Mutations in an antibody Fv against a winged helix-turn-helix protein

The surface covered by the binder was a patch of helices and adjoining loops on a winged helix-turn-helix domain-containing protein from Haloferacaceae. It combined aliphatic side chains, a glycine-rich loop and several glutamates.

Target sequence: MDKAFLNPKTVQILISLTGGTSYANEISTTVDCTYSHTVRILQKLEENGLVEGEKEGRKKNYKLTDEGQERAEALVNFLEAGGENQS

Starting Fv: VH: QVQLQESGAEVMKPGASVKISCKATGYTLILNFIEWVKQRPGHGLEWIGEINRNNGKTYYNEKFKGKATFTADTSSNTAYMQLSSLTSEDSAVYYCARLLVSRAYWGQGTTLTVSS VL: DIELTQSPATLSVTPGDSVSLSCRASQSIGSDVHWYQQKSHESPRLLIKYTKKLASGIPSRFSGSGSGTDFTLSINSVETEDFGMYFCQQKENPRLTFGGGTKLEIK

This is the structural model for those sequences.
């Protein structure tokens, strides 16, 4: 595969999409990342089936796929387990 | 463990300002945003807005622009909400929260009473 | 902006009754509605995510259904610890929206 999942910005993007939708410009502001880098990460996540985008005029609205929701939840659980004794 | 601890209850006069704090403990990647939520007695939850604790950027619900101001201090892991020009309509419980759908973290709430 | 309208505002029931709470969105939000429970003098807690997925530790008597604009939270055989407020919520970044709430109270 690739190293996209080892990138802190990729983790932040996945977590930021939990529960709702977001445009790439909002995501780039959320994770404090350039627009072009953000789009590059989103494209990789789409290629891996974790994110889907729907074109709305000139903008693309992104959300997690079912697999993306599972991965984002696993990431949150992993990060919490590092500081908490939970399964 | 991820926790949000708010400052204590406040009793204020109309026209004053108040600053409510929200101290975060836990992983910063999970708590990179703090949401603020208002709940008046017998009413629902109203989202006031959010602050990105990493870069200080804020987003306000239009209803609360001019009323609420968010700041954050990364060195103490504390977010703040200032409410200005207080009226009796500002009397409420105020929550800080991190509302990830996989998990939701809520402060214990800060009760604000505005009375003459 | 998206508004969430909950009904009824209050449900008075006896423990053991089964109930359904409604949440209606002003425009389609797919399956991106989430439900919170708030007991008296407590902070809200996450109950159901993505319309029908139970949050960790939530009893199976809770269930959710719906899509698009109409969503339902169901409680099969209400227990005494279930009384309190129930809120639906949606997220279109950066904005969060809560419904006005349904109070579940003892008859």

Binding was never measured, and all structures and outcomes here came from a structure prediction model. Numbering is sequential along each chain; binder residues are marked VH or VL, and unmarked residues belong to the target. Each candidate was made from the running best and compared with it.

The first candidate, VH R98P with VL K91R, was far less likely to bind, by the model. VH Arg98 had only grazed Ile15, whereas VL Lys91 had hydrogen-bonded to the backbone of Ser16, Thr18 and Thr21. The mutant could not be placed reliably. Proline may have distorted the base of CDR-H3, or arginine may have fitted the target loop poorly.

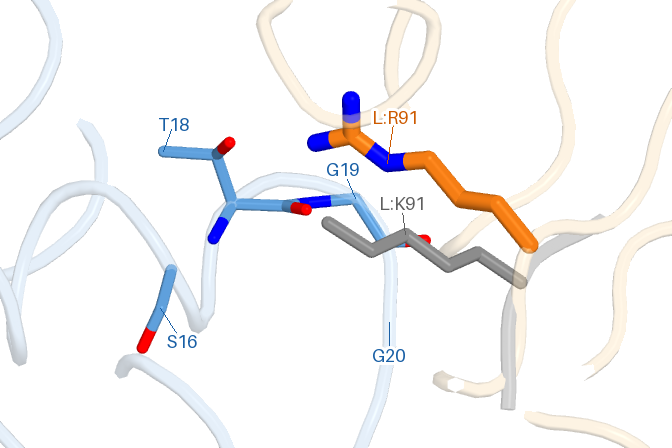
VL K91R laid onto the earlier pose near Ser16, Thr18, Gly19 and Gly20, with the old side chain gray, the new one orange and target residues blue. Here and below, any dashes link polar atoms that lie close in one sampled model; the text goes by what most predictions agree on, which may be fewer bonds.

Combining VH I30L, VL Y50N and VL P94L was predicted to be harmful. Both leucines kept their predecessors' packing, and VH Leu30 added Val76. VL Tyr50 had rested against Gly19 and Gln69 and bonded to the Gly19 backbone, but asparagine hardly reached the target, making the lost ring a plausible cause.

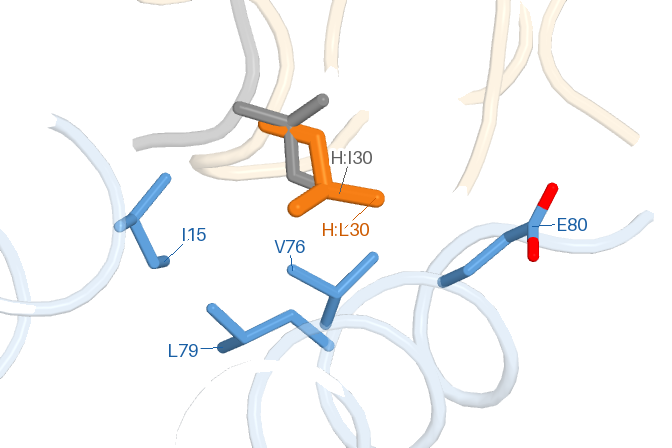
VH I30L with Ile15, Val76, Leu79 and Glu80.

The candidate carrying VH F33M and VH N55D was expected to be a much weaker binder. VH Phe33 had lain against Thr30, with VH Asn55 just reaching Thr29. No dependable pose emerged, so neither the missing ring nor the added negative charge could be singled out.

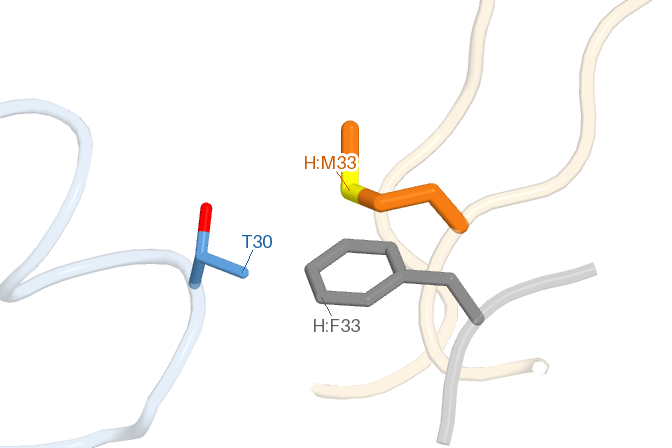
VH F33M beside Thr30.

VH L29M with VL Y50L was predicted to diminish binding sharply. VH Leu29 had contacted Gln12 and Leu79, and the model found no settled arrangement for the mutant. Leucine at VL 50 cannot supply tyrosine's hydrogen bond to Gly19, which may have contributed.

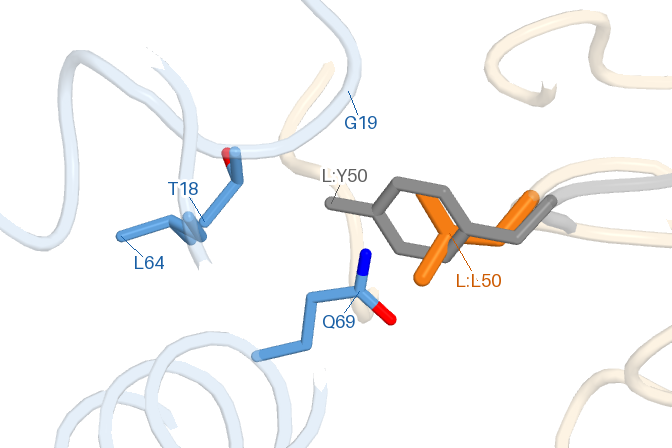
VL Y50L superimposed on the earlier pose, with Thr18, Gly19, Leu64 and Gln69.

VL D32N with VL P94M was predicted to boost binding, and this became the running best. VL residue 32 exchanged a salt bridge to Lys63 for packing against Gly19 and Gly20, while VL Met94 kept the contact with Glu26. The pose shifted, bringing VH Leu31 onto Gln12, Ile15 and Ser16. A neutral amide may suit the glycine loop, though the gain could also reflect the new seating.

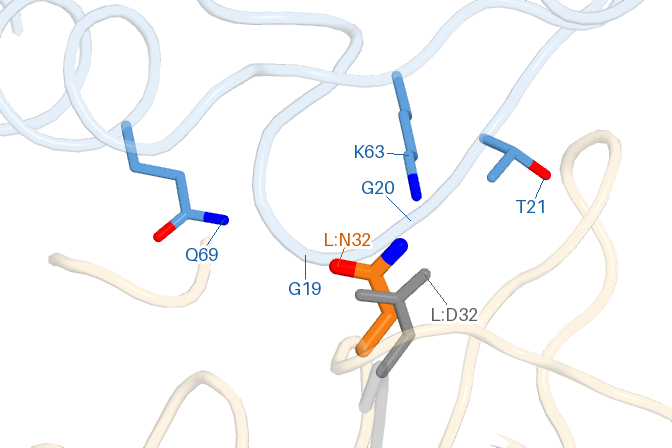
VL D32N with Gly19, Gly20, Thr21 and Lys63.

Together, VH S102A, VL S31N and VL E92Q were predicted to be helpful and were carried forward. VH Ala102 retained serine's contact with Glu73 and added Val76, while VL residue 31 stayed peripheral. VL Gln92 removed a negative charge close to Glu56, and VL Lys53 gained a salt bridge to Glu70. Added packing and reduced repulsion were both reasonable explanations.

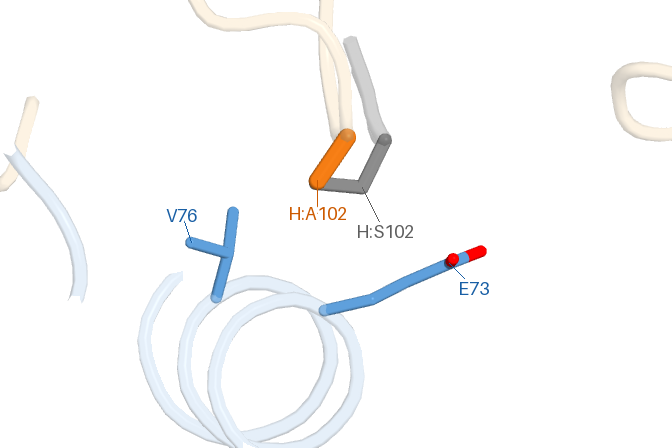
VH S102A beside Glu73 and Val76.

With VH L31E and VH R98K, the Fv was less likely to bind, by the model. Glutamate gave up the leucine's packing on Gln12, Ile15 and Ser16, and lysine lost the salt bridge that VH Arg98 by then made with Glu80. A carboxylate is probably a poor partner for Ile15, and lysine has less reach than arginine.

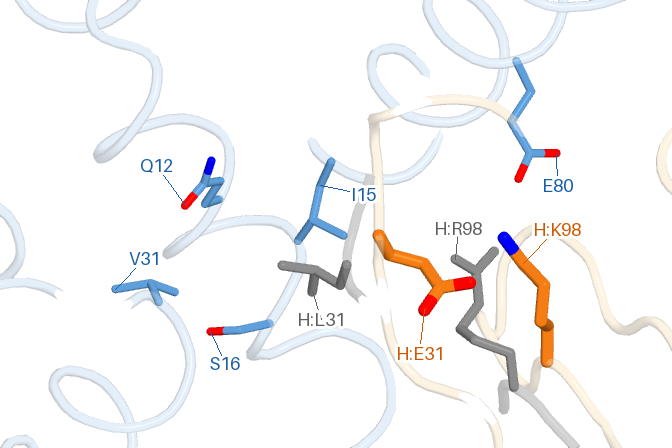
VH L31E and VH R98K with Gln12, Ile15, Ser16 and Glu80.

VH I30V plus VH N52G was predicted to be harmless but no improvement, so the running best stood. Valine kept Leu79 and Glu80 while losing Ile15, and glycine gave up hydrogen bonds to the Thr29 and Thr30 backbone. Those contacts appeared dispensable in this setting.

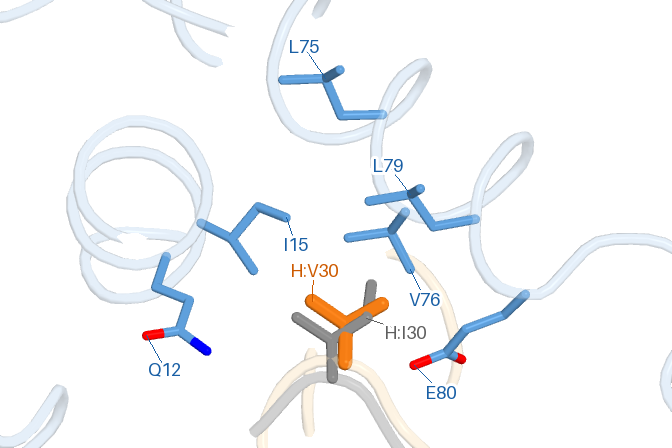
VH I30V with Ile15, Val76, Leu79 and Glu80.

VH Y27F with VL M94Q left the Fv about as likely to bind, by the model, and was not kept. Phenylalanine lost tyrosine's contacts with Leu79, Glu80 and Gly83, and glutamine only brushed Glu26, where methionine had packed. New contacts from VH Leu29 to Val76 and Glu80, and from VH Tyr59 to Glu26, may have compensated.

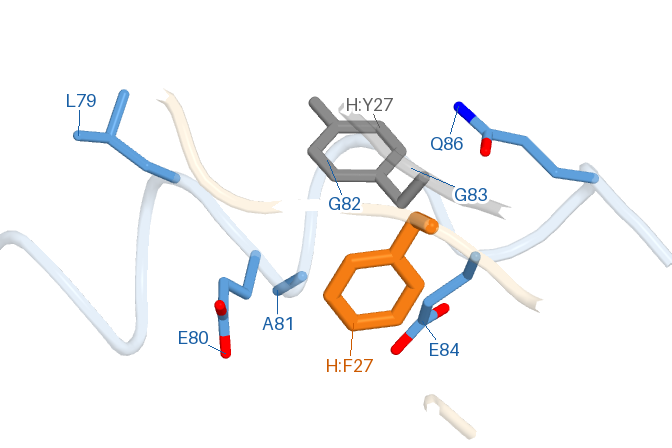
VH Y27F near Leu79, Glu80 and Gly83.

Pairing VL Y50S with VL K53R gave a candidate expected to be a weaker binder. Serine lost tyrosine's packing and its bond to Gly19, while arginine moved the salt bridge from Glu70 to Glu73. VL Asn32 and VL Lys91 also lost contacts with Gly19 and Thr21, respectively, suggesting a looser hold on the whole loop.

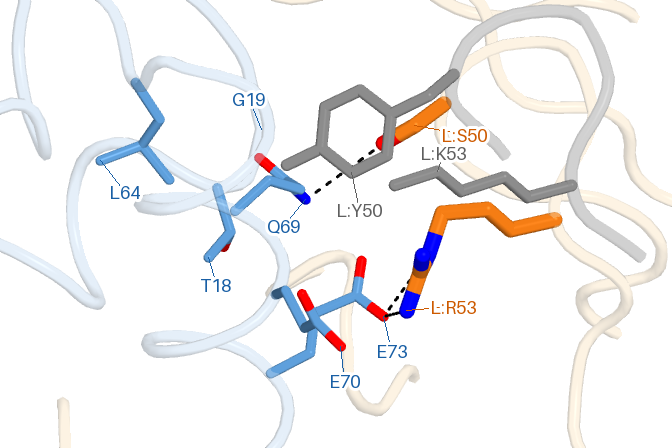
VL Y50S and VL K53R with Gly19, Gln69, Glu70 and Glu73.

VH A102R with VL K91F was predicted to be very harmful. VH Ala102 had sat against Glu73 and Val76, and VL Lys91 had paired backbone to backbone with Thr21. Either bulky replacement might have crowded the interface, but there was no trustworthy pose in which to check this.

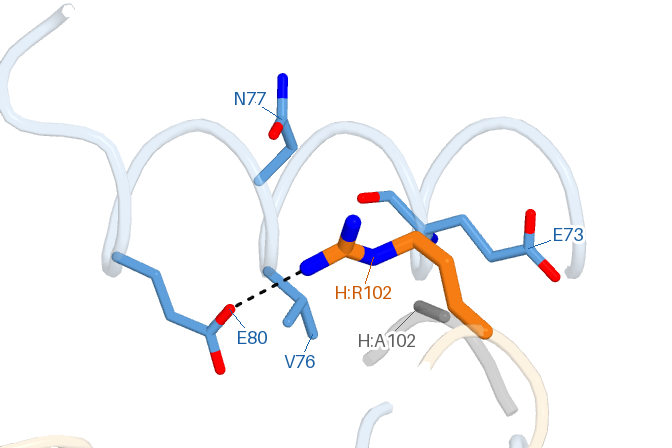
VH A102R with Glu73, Val76, Asn77 and Glu80.

VH R103K and VL K91L were together predicted to diminish binding. VH Arg103 had packed on Val76 and Glu80, hydrogen-bonded to Asn77 and formed a salt bridge with Glu84. Lysine kept only Val76, suggesting that charge alone could not replace the broad guanidinium group. VL Leu91 touched Gly19 but lacked the Thr21 backbone bond, so both mutations may have mattered.

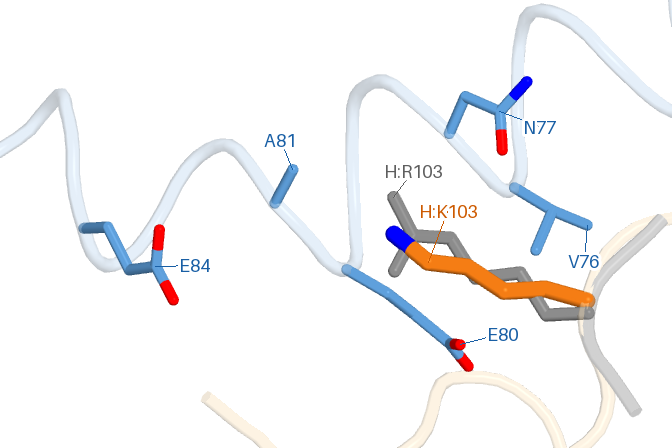
VH R103K with Val76, Asn77, Glu80 and Glu84.

The candidate with VH N52L and VH A102N was expected to be a stronger binder and became the running best. Leucine replaced hydrogen bonds to the Thr29 and Thr30 backbone with packing on Thr30, where VH Phe33 joined it. VH Asn102 kept alanine's contacts, reached Glu84 and hydrogen-bonded to Asn77 and the Glu73 backbone. Its compact amide seemed well matched to this helix, although its contribution was not isolated.

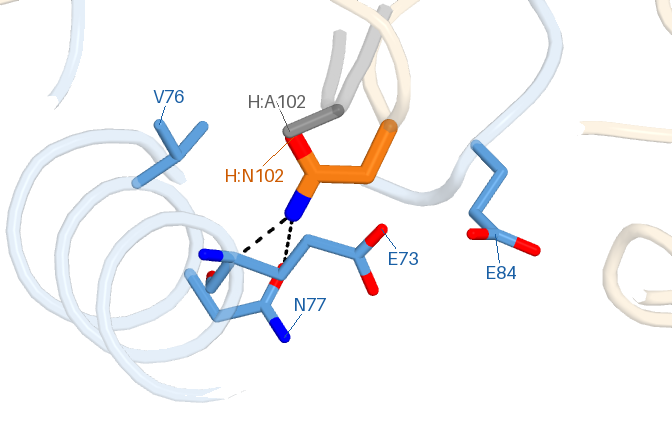
VH A102N with Glu73, Val76, Asn77 and Glu84.

Introducing VH T28I, VH R103S and VL Y50F made the Fv much less likely to bind, by the model. Isoleucine lost threonine's hydrogen bond to Glu80, and serine kept none of arginine's network around Val76, Asn77 and Glu80. Phenylalanine packed on Thr18 and Gln69 but had no hydroxyl to offer Gly19. Losing polar contacts at three sites probably added up.

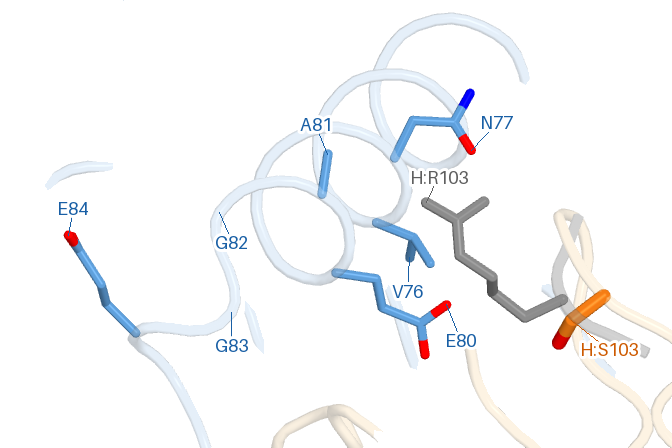
VH R103S with Val76, Asn77, Glu80, Gly82 and Gly83.

The set VH L29T, VH F33Y and VH N55K was predicted to be harmful. VH residue 29 remained marginal, and VH Tyr33 preserved the packing on Thr30. VH Asn55 had hydrogen-bonded to Asp32 and the Thr30 backbone; lysine instead lay against Val31, near Lys9. Lost bonds and charge repulsion there offered the likeliest explanation.

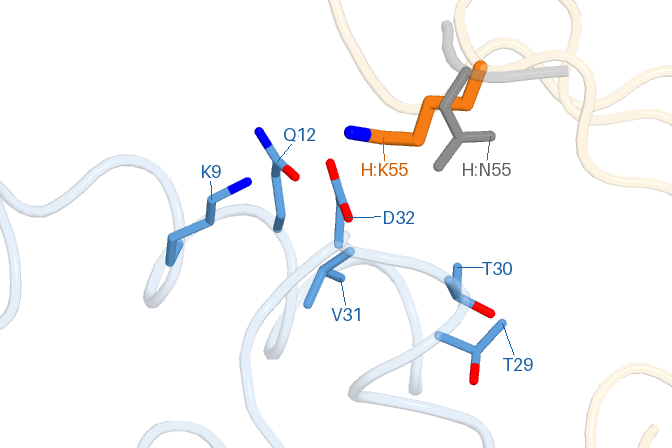
VH N55K with Lys9, Thr30, Val31 and Asp32.

VH I30L with VL Y50N was predicted to diminish binding greatly. VH Ile30 had contacted Ile15, Val76, Leu79 and Glu80, but leucine met only Val11, and VL Asn50 again lost the hold on Gly19. Leucine had kept its packing in the second candidate, so its fit apparently depended on the surrounding design.

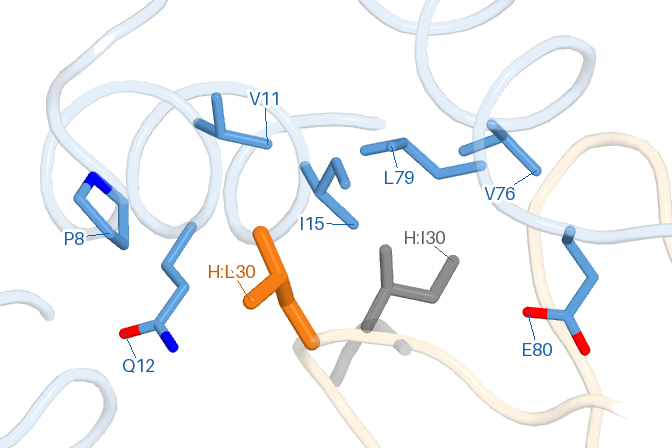
VH I30L with Val11, Ile15, Val76, Leu79 and Glu80.

The best design overall was the candidate that introduced VH N52L and VH A102N, and it was expected to be a far stronger binder than the starting Fv. Relative to the start, it carried VH N52L and S102N, and VL S31N, D32N, E92Q and P94M.

Final Fv: VH: QVQLQESGAEVMKPGASVKISCKATGYTLILNFIEWVKQRPGHGLEWIGEILRNNGKTYYNEKFKGKATFTADTSSNTAYMQLSSLTSEDSAVYYCARLLVNRAYWGQGTTLTVSS VL: DIELTQSPATLSVTPGDSVSLSCRASQSIGNNVHWYQQKSHESPRLLIKYTKKLASGIPSRFSGSGSGTDFTLSINSVETEDFGMYFCQQKQNMRLTFGGGTKLEIK

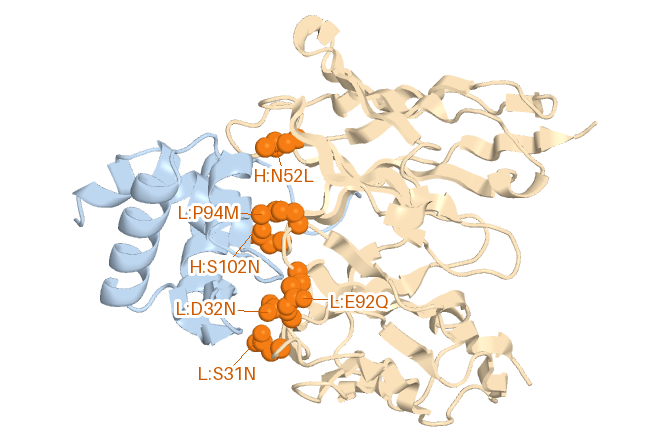
The final complex, with the target pale blue, the binder pale orange and side chains that differ from the start as orange spheres.

The predictions favored a binder that gripped the backbone of the glycine loop from Gly19 to Thr21, using VL Tyr50, a neutral amide at VL 32, and VL His34, Lys91 and Asn93. Along the stretch from Glu73 to Glu84, they favored hydrogen-bonding side chains: asparagine at VH 102, arginines at VH 98 and 103, and threonine at VH 28. Aliphatic residues at VH 30, 31 and 100 covered the patch formed by Ile15, Val76 and Leu79, with isoleucine or valine accepted at VH 30, while VH Phe33 and VH Leu52 covered Thr30.

The predictions disfavored candidates that replaced VL Tyr50, VL Lys91 or either of those arginines, even conservatively, and those that put a charge at VH 31 or 55 or a long, charged side chain at VH 102. Because every candidate combined mutations, these single-position preferences remain inferences.